Scientist: The target is the cystatin domain-containing protein from Tetracentron sinense, possibly just one domain of it: MAIVEVNVGNWRATLTGVWEPIIDVKNPHVLEIGEFAVTEHNKEAKTHLKFKSVVRGATQIVAAGVNYLLVVAAMDGGVTKYYEAGVYESCMGYKKLTSFNNILG
The starting design is an 85-residue minibinder: NKYKKALKRIEYEYKQVLKEVKKGKKEGKDSRKILSKALHKSLDSMRNYFKKAGIPELPKKKRDELSALVDKKLQEISEEVLKNN

Modelled complex:
């Protein structure tokens, strides 16, 4: 059965590992992804971070969607902190928070 | 209907990626980098179109079928573009 490994491997070897830097981090859609990440994290961790901005990021094509890896700034009790957030967004409109971590200095 | 509109858009986006890759190859640019950029642009364009056309409101089975078609088309074009530059 010639299957999943060949298709996934060849497809992913062709396109995966190619992260494109985000040039305009103030792009409305990039901000939407950053805000989604903070909102989803708040739901999961029962926190009250307030999304502020996207500092930098990159995108990577995966299957019929895009992985975002962003550094976001968010307010935690009046203090600005920085987080690394991963978000998958499909071309069908689904978004999923895939990671959310403090940036260690 | 929404499903048929999505099918037509997927075909349109496939053709646009090919067009951009051919243009970039004539300009002497790296096919892999051009393909990556064209695919990012196409996926973003397709997502915006699908949102306006109400595609996210389709039953999950239909959405999964469309996602599989997009994935298949992206694989086909990637293989064609990168096979022998």
């Amino acid at each position: 059965m010639a299957i999943v490994e060949v298709n996934v491997g060849n497809w992913r070897a062709t396109l995966t590992g190619v992260w494109e830097p985000i040039i305009d981090v103030k792009n409305p859609h990039v901000l939407e992804i950053g805000e989604f990440a903070v909102t989803e994290h708040n739901k999961e961790a029962k926190t009250h971070l307030k999304f502020k901005s996207v500092v930098r990021g990159a995108t990577q094509i995966v299957a019929a969607g895009v992985n975002y890896l962003l550094v976001v700034a968010a307010m935690d009790g009046g203090v600005t902190k920085y987080y690394e957030a991963g978000v998958y967004e499909s071309c069908m409109g689904y978004k999923k928070l895939t990671s959310f971590n403090n940036i260690l200095g | 209907n929404k499903y048929k509109k999505a099918l037509k858009r997927i075909e349109y986006e496939y053709k646009q990626v090919l067009k951009e890759v051919k243009k970039g190859k004539k300009e002497g640019k790296d096919s892999r980098k051009i393909l990556s950029k064209a695919l990012h642009k196409s996926l973003d364009s397709m997502r915006n179109y699908f949102k306006k056309a109400g595609i996210p409101e389709l039953p999950k089975k239909k959405r999964d079928e469309l996602s599989a078609l997009v994935d298949k088309k992206l694989q086909e074009i990637s293989e064609e573009v990168l096979k022998n530059n």
How does it sit, and where do the verdicts on the edits come from?

Colleague: Poses and outcomes alike are computed, by comparing a structure prediction model's interface scores; nothing here is measured. In the modelled pose, two binder helices do the work. On helix 2, L35, L39 and L43 cover the target's L15, I61 and V66. S36 hydrogen-bonds to the target's E20, H40 to its T59. R47 forms a salt bridge with E89 and a hydrogen bond to H29, and F50 rests on C91 and M92. On helix 3, L66 meets M92, V70 meets A64 and C91, and L74, Q75 and S78 lie against W11. Each mutant is compared with the running best, which changes only when a mutant beats it.

Scientist: Before I put K33D + L66F on the order sheet, tell me: does it hurt binding to the target?

Colleague: Yes, binding is predicted to suffer badly, so the starting design remains the running best. K33, on helix 2, has no firm target contact, while L66 touches M92. The model no longer places either new residue with confidence. The edits reverse a charge and add an aromatic ring, but the pair can't tell us which matters.

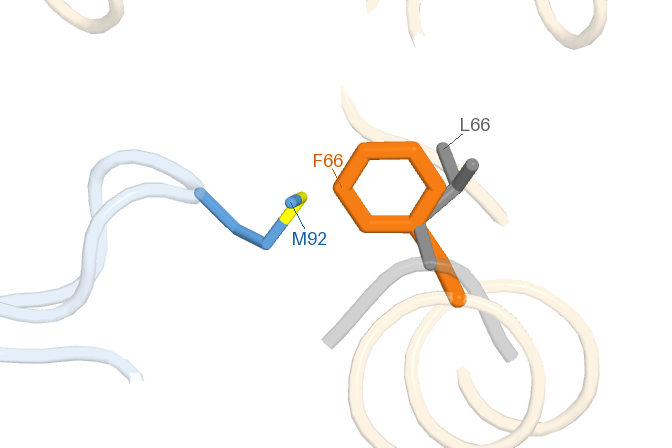
L66F near the target's M92, with the old side chain in gray, the new one in orange and the target residue in blue, the mutant laid onto the earlier pose. Each close-up shows one of several predicted models, with close polar atoms joined by dashes; a bond that most other predictions lack is treated as absent in the text.

Scientist: Evaluate how K37M + R47K affects this binder compared with the running best.

Colleague: It probably underperforms the reference, which stays in place. K37 only grazes the target's E20, whereas R47 holds both E89 and H29. Lysine keeps the positive charge but has a smaller polar head than arginine, which may weaken that grip. The mutant's contacts are not confidently modelled, and K37M could contribute too.

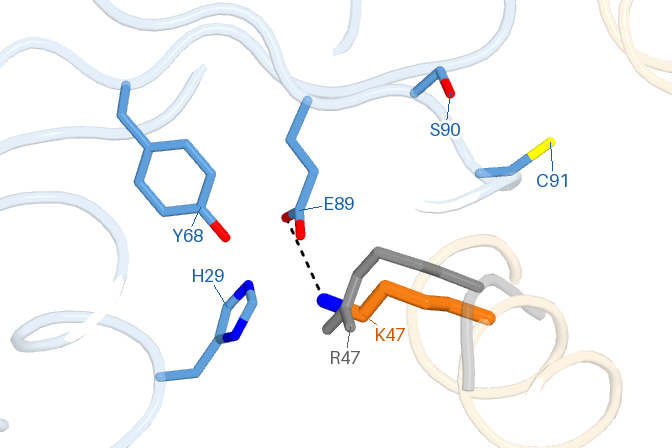
R47K beside the target's H29, Y68, E89, S90 and C91.

Scientist: Suppose someone swapped in S78T. Would that be an upgrade for binding?

Colleague: No, more of a wash by prediction, and the running best is unchanged. S78 on helix 3 lies against the target's W11, and T78 does the same. Threonine adds only a methyl group and keeps the hydroxyl, so a small effect seems reasonable.

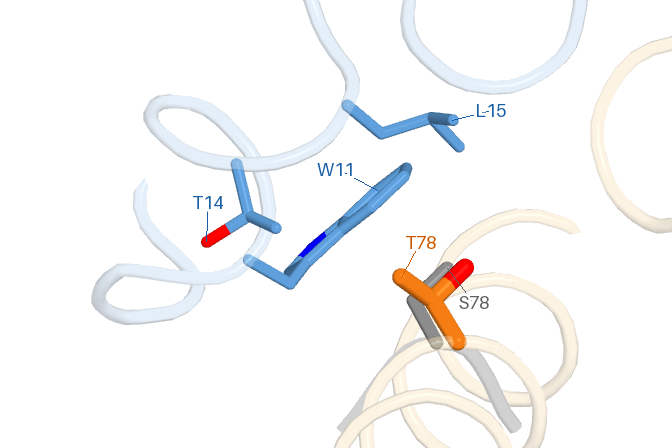
S78T beside the target's W11, T14 and L15.

Scientist: Is complex formation with the target favoured or disfavoured by K33R + F50M + S67R + L74R?

Colleague: Strongly disfavoured, the model says, so the running best stands. F50 had covered C91 and M92, and L74 had covered W11; S67 was only near A64 and M92. None of the replacements has a dependable modelled contact. Losing a ring at 50 and putting charge at 67 and 74 could all hurt an oily contact area, but the four edits can't be separated.

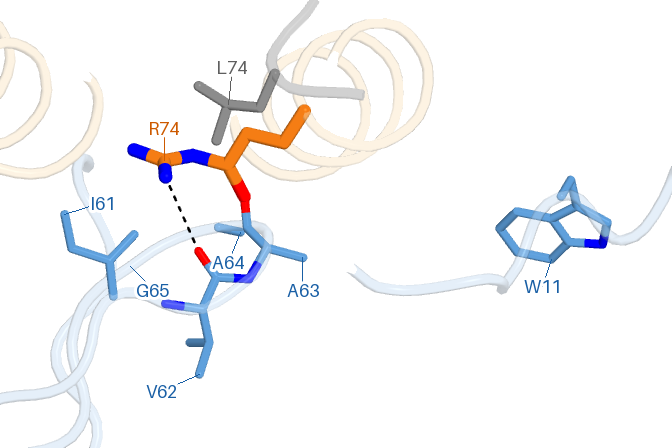
L74R beside the target's W11, I61, V62, A63, A64 and G65.

Scientist: Before I put L66G on the order sheet, tell me: does it hurt binding to the target?

Colleague: Yes, predicted binding suffers, and the running best holds. This edit stands alone, so the loss belongs to position 66. Glycine removes the whole side chain that met the target's M92, and probably makes helix 3 more flexible as well. The model gives no trustworthy contact in its place.

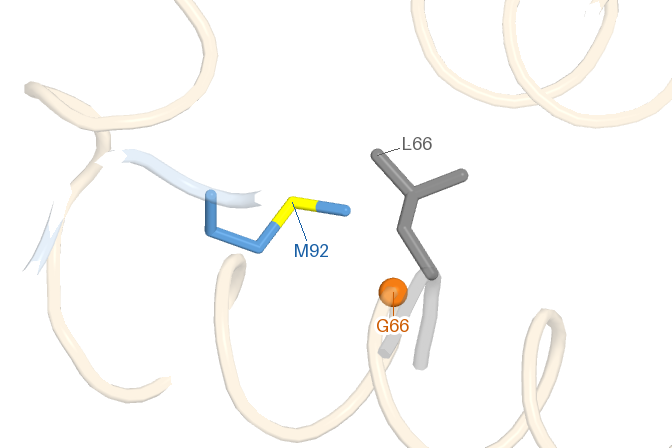
L66G near the target's M92, with the mutant laid onto the earlier pose.

Scientist: Evaluate how R47M affects this binder compared with the running best.

Colleague: It probably underperforms the reference by a wide margin, so nothing is carried forward. Again the edit is alone. Methionine is long but uncharged, so it cannot make R47's salt bridge with the target's E89. That lost charge is the likeliest reason, though the mutant's own pose is uncertain.

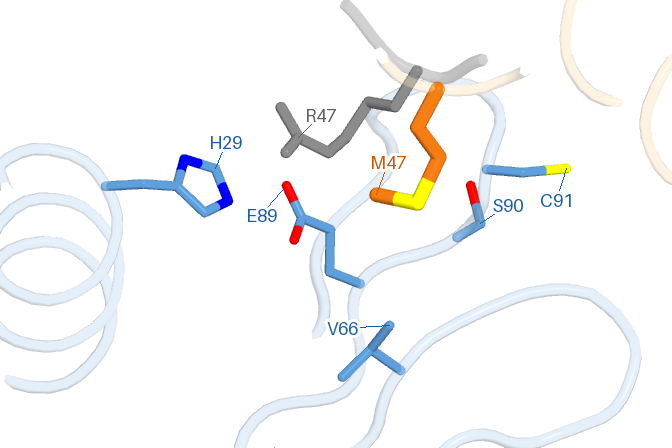
R47M beside the target's H29, V66, E89, S90 and C91.

Scientist: Suppose someone swapped in R32W + R47K. Would that be an upgrade for binding?

Colleague: No, a large downgrade by prediction; the running best stays. R32, near the start of helix 2, only brushes the target's T14, while R47 carries the polar contacts to E89 and H29. The mutant keeps a positive charge at 47 but swaps one for a bulky ring at 32. Either edit could be responsible, and the modelled contacts are too uncertain to decide.

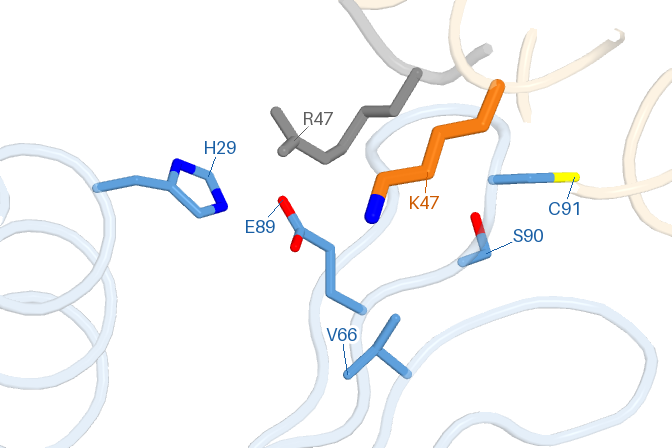
R47K, from the mutant with R32W, beside the target's H29, V66, E89, S90 and C91.

Scientist: Is complex formation with the target favoured or disfavoured by R32V + R47Q?

Colleague: Disfavoured, and heavily, in the prediction. The running best is kept. Glutamine is polar but neutral, so at 47 it can't pair with the target's E89 as a charged partner. Valine also removes the charge at 32, where contact with T14 was slight. The two effects remain tangled, with no reliable pose for either residue.

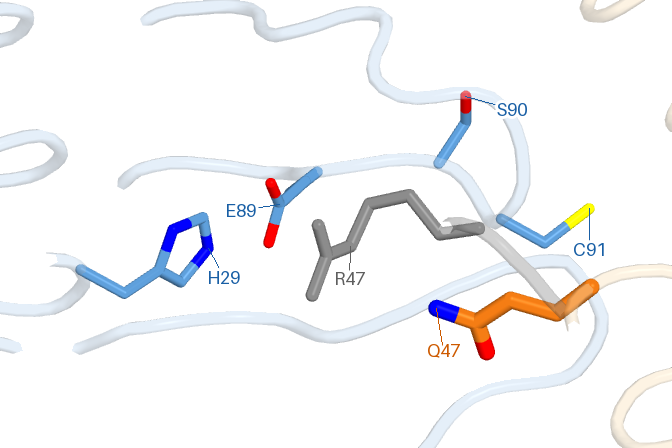
R47Q beside the target's H29, E89, S90 and C91.

Scientist: Before I put K37L on the order sheet, tell me: does it hurt binding to the target?

Colleague: No, it's predicted to be essentially neutral, and the running best doesn't change. K37 had only a marginal touch on the target's E20, and L37 has no lasting contact. There was little to lose. This also makes position 37 a less likely culprit in K37M + R47K, though methionine itself was never tested alone.

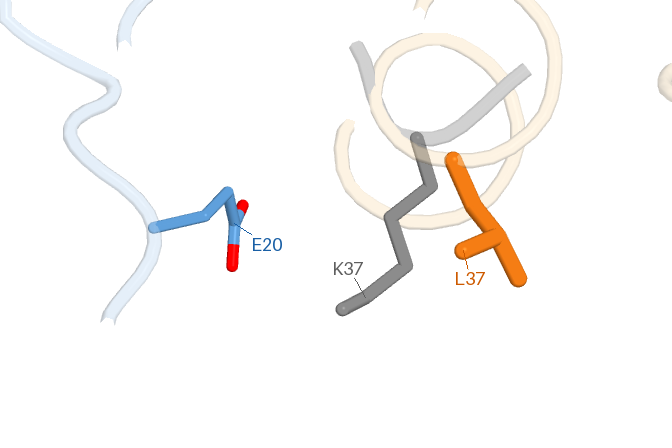
K37L near the target's E20.

Scientist: Evaluate how M46L + F50I + P56F + L82F affects this binder compared with the running best.

Colleague: It probably underperforms the reference by a lot, and the reference stays. Of the four, only F50 had firm contacts, with the target's C91 and M92. M46, P56 and L82 were peripheral. Isoleucine is oily but lacks phenylalanine's flat ring, which may matter; with four edits and no settled pose, that is only a suspicion.

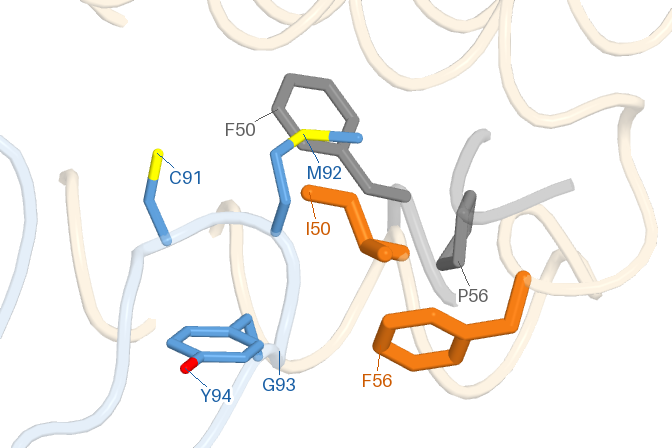
F50I and P56F beside the target's C91, M92, G93 and Y94.

Scientist: Suppose someone swapped in D71E. Would that be an upgrade for binding?

Colleague: Yes, a predicted upgrade, and D71E becomes part of the running best. D71 on helix 3 was just skimming W11, A63 and A64; E71 settles against A63. The extra length, with the charge unchanged, plausibly lets it reach. The gain comes even though L74 and Q75 let go of the target's W11.

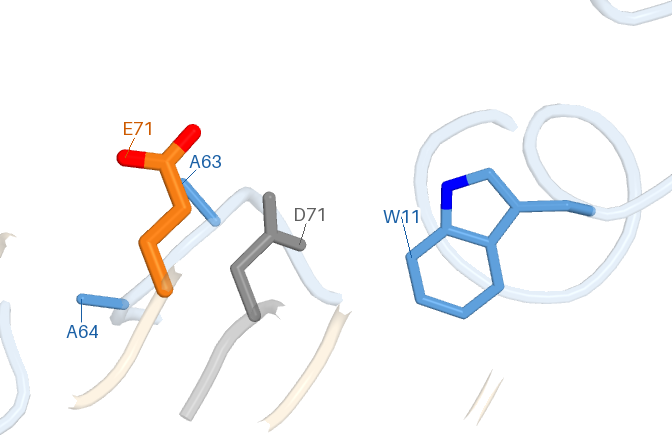
D71E beside the target's W11, A63 and A64.

Scientist: Is complex formation with the target favoured or disfavoured by L39N + E79L, on top of D71E?

Colleague: Disfavoured, according to the model, so D71E remains the running best. L39 had covered the target's I61. N39 instead hydrogen-bonds to the backbone of A63, and L79 merely grazes V8. The pose shifts: L43 gains A64, G65 and C91, but H40 loses its hydrogen bond to T59 and E71 loses A63. Trading an oily side chain for a polar one at I61 is a plausible cost, not an isolated one.

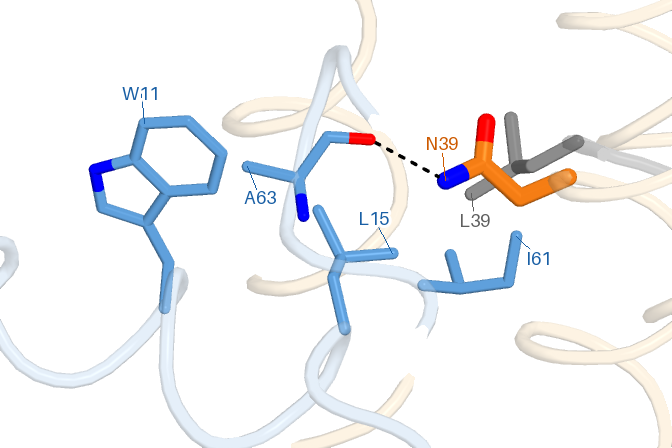
L39N beside the target's W11, L15, I61 and A63.

Scientist: Before I put R47K + F50W + S67Q + L82R on the order sheet, tell me: does it hurt binding to the target?

Colleague: Yes, predicted binding suffers severely, and the running best is untouched. Two anchors change together: R47, on H29, E89 and C91, and F50, on C91 and M92. Tryptophan is aromatic but larger, so crowding is possible. No new contact is modelled confidently, and the blame can't be divided.

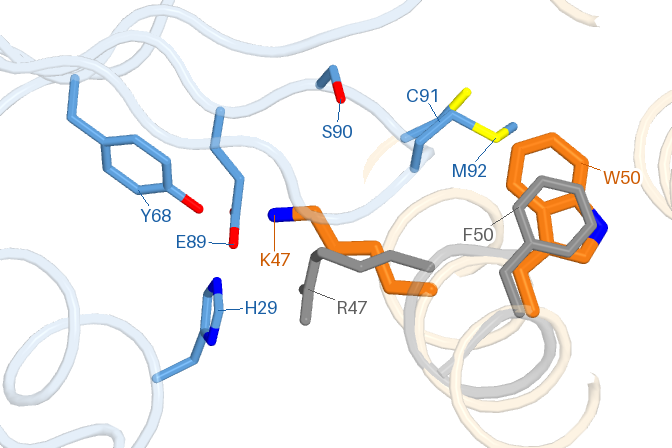
R47K and F50W beside the target's H29, Y68, E89, S90, C91 and M92, with the mutant laid onto the earlier pose.

Scientist: Evaluate how E20D + K29E + A53L + Q75K affects this binder compared with the running best. That E20 is the binder's own, on helix 1.

Colleague: It probably outperforms the reference, so all four edits are carried forward. D20, E29 and L53 have no lasting target contact, before or after. K75 newly lies along the target's W11, perhaps through lysine's long carbon chain, and L43 gains C91. Those contacts may help, but no single edit earns the credit.

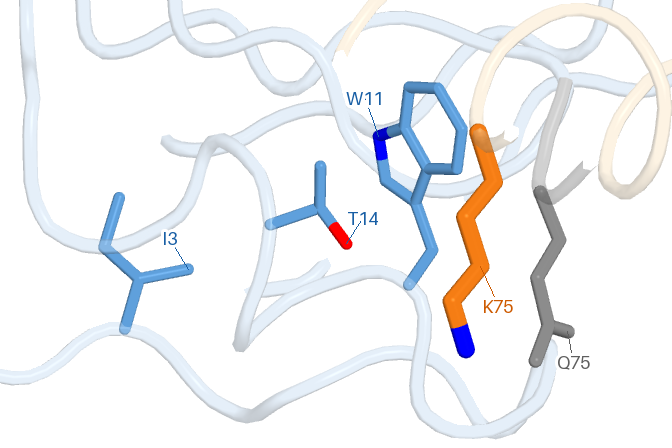
Q75K beside the target's I3, W11 and T14.

Scientist: Suppose someone swapped in R32A + M46F + L74F + E79A. Would that be an upgrade for binding?

Colleague: No, a steep downgrade in the prediction; the running best stays. None of these positions had a strong contact: R32 was near L15 and V18, M46 near C91, L74 near A63, and E79 touched nothing firmly. So the old contacts don't explain the size of the drop. Added bulk at 46 and 74 might crowd the interface, but that is a guess.

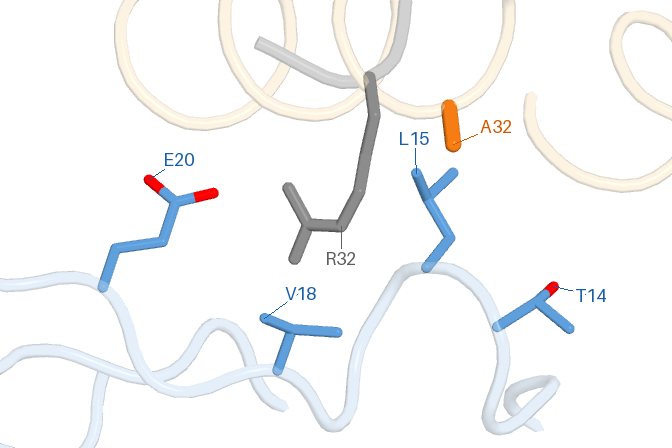
R32A beside the target's T14, L15, V18 and E20.

Scientist: Is complex formation with the target favoured or disfavoured by R47I + E71V + L74Q + S78A?

Colleague: Disfavoured in the model, and the running best is kept. I47 still touches E89 and C91 but, being uncharged, loses the salt bridge to E89. V71 moves from A63 to W11. Q74 reaches L15 and the backbone of A64, A78 touches W11, T14 and L15, and K51 gains a salt bridge with the target's E32. Yet L43 and F50 both lose C91. Several new contacts don't offset the losses, whichever edit drives them.

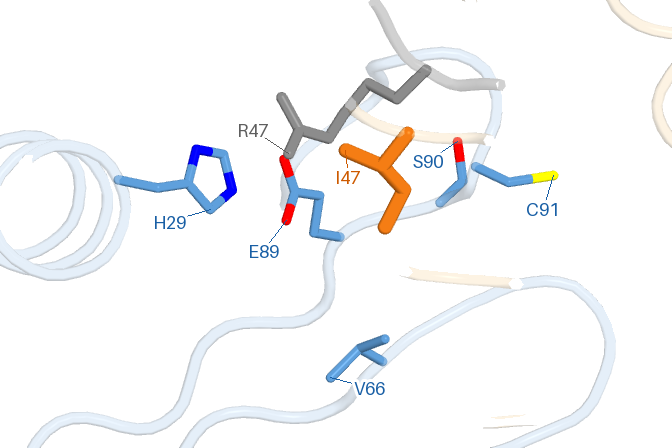
R47I beside the target's H29, V66, E89, S90 and C91.

Scientist: Before I put R32K + S42F on the order sheet, tell me: does it hurt binding to the target?

Colleague: No, it's predicted to help, and by a large margin; both edits join the running best. The direct contacts don't explain why. K32 only brushes the target's E20, and F42 has no firm contact. The pose shifts, though: I55, P56 and R63 now gather on M92 while L66 leaves it. The benefit may be indirect, and the edits aren't separated.

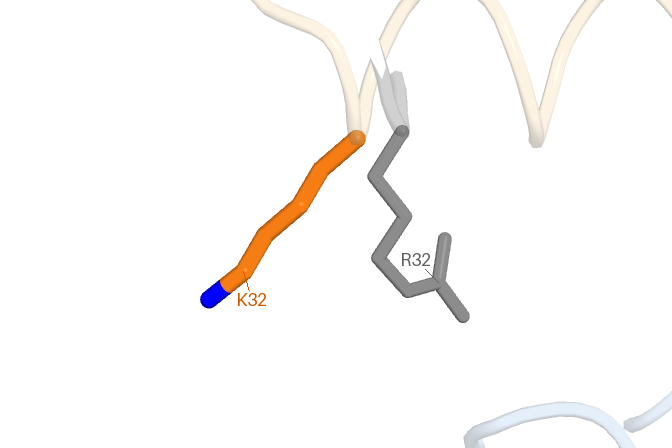
R32K, with the old binder laid onto the new pose and no target residue close enough to be drawn.

Scientist: Evaluate how H40K + L43F + R47K + V70L affects this binder compared with the running best.

Colleague: It probably underperforms the reference by a wide margin, so the edits are dropped. K40 still meets I61, and K47 keeps the salt bridge to E89 and adds a hydrogen bond to H29. F43 gives up I61 and A64 for E89 and S90, L70 loses C91, and S36 loses its hydrogen bond to E20. E71 swaps its bond to L15's backbone for a salt bridge with R12. Disturbed packing at 43 and 70 is a possible cause, but the group hides which edit matters.

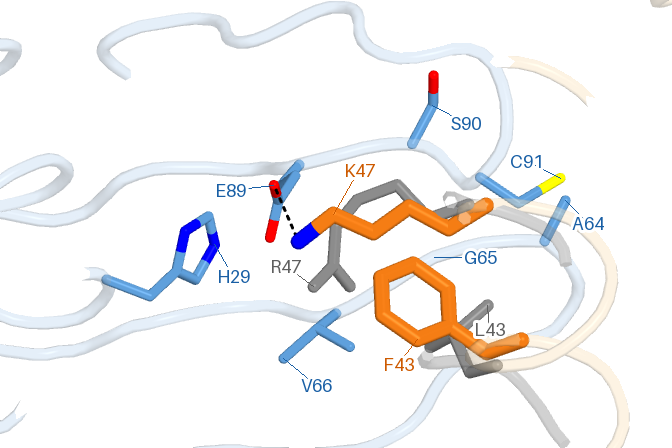
L43F and R47K beside the target's H29, A64, G65, V66, E89, S90 and C91.

Scientist: So which design finishes best, and what does it carry?

Colleague: The mutant with R32K + S42F, which also holds D71E and E20D + K29E + A53L + Q75K. It is predicted to be far better than the start, with a confidently modelled interface.
Final design: NKYKKALKRIEYEYKQVLKDVKKGKKEGEDSKKILSKALHKFLDSMRNYFKKLGIPELPKKKRDELSALVEKKLKEISEEVLKNN

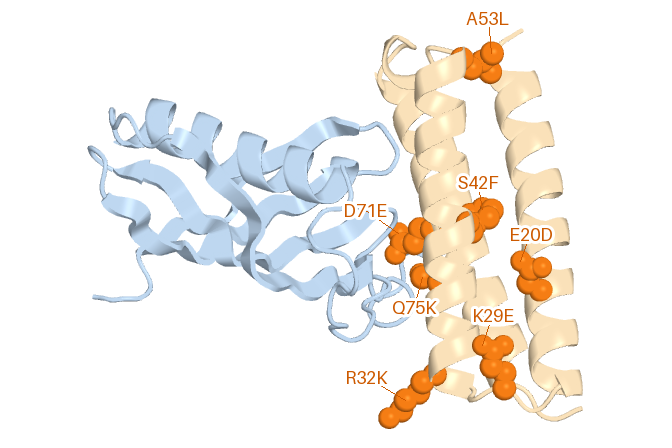
The whole final complex, with the target in pale blue, the binder in pale orange and the side chains that differ from the start as orange spheres.

Scientist: What does this target want from a binder?

Colleague: The predictions favor an oily helix 2 face: L39 and L43 over the target's I61, A64, G65 and V66, and F50 on C91 and M92. Replacements at those three positions always came with a predicted loss, but always in company, so keep them with that doubt in mind.

At 47, keep arginine, for E89 and H29. Methionine alone was costly, and every mutant with lysine, glutamine or isoleucine there also fell. Charge isn't the whole story, since lysine kept the salt bridge in one losing group.

On helix 3, keep V70 against A64 and C91, and avoid glycine at 66. Glutamate at 71 is the clearest single gain, reaching A63 and, in the final pose, the backbone of L15. Lysine at 75 sits well near A13 and L15, though its own contribution is unproven. Position 32 seems to prefer a positive charge, again from grouped edits only. K37L and S78T change little, so those sites look tolerant of such swaps. Above all, be wary of changing several contact residues at once.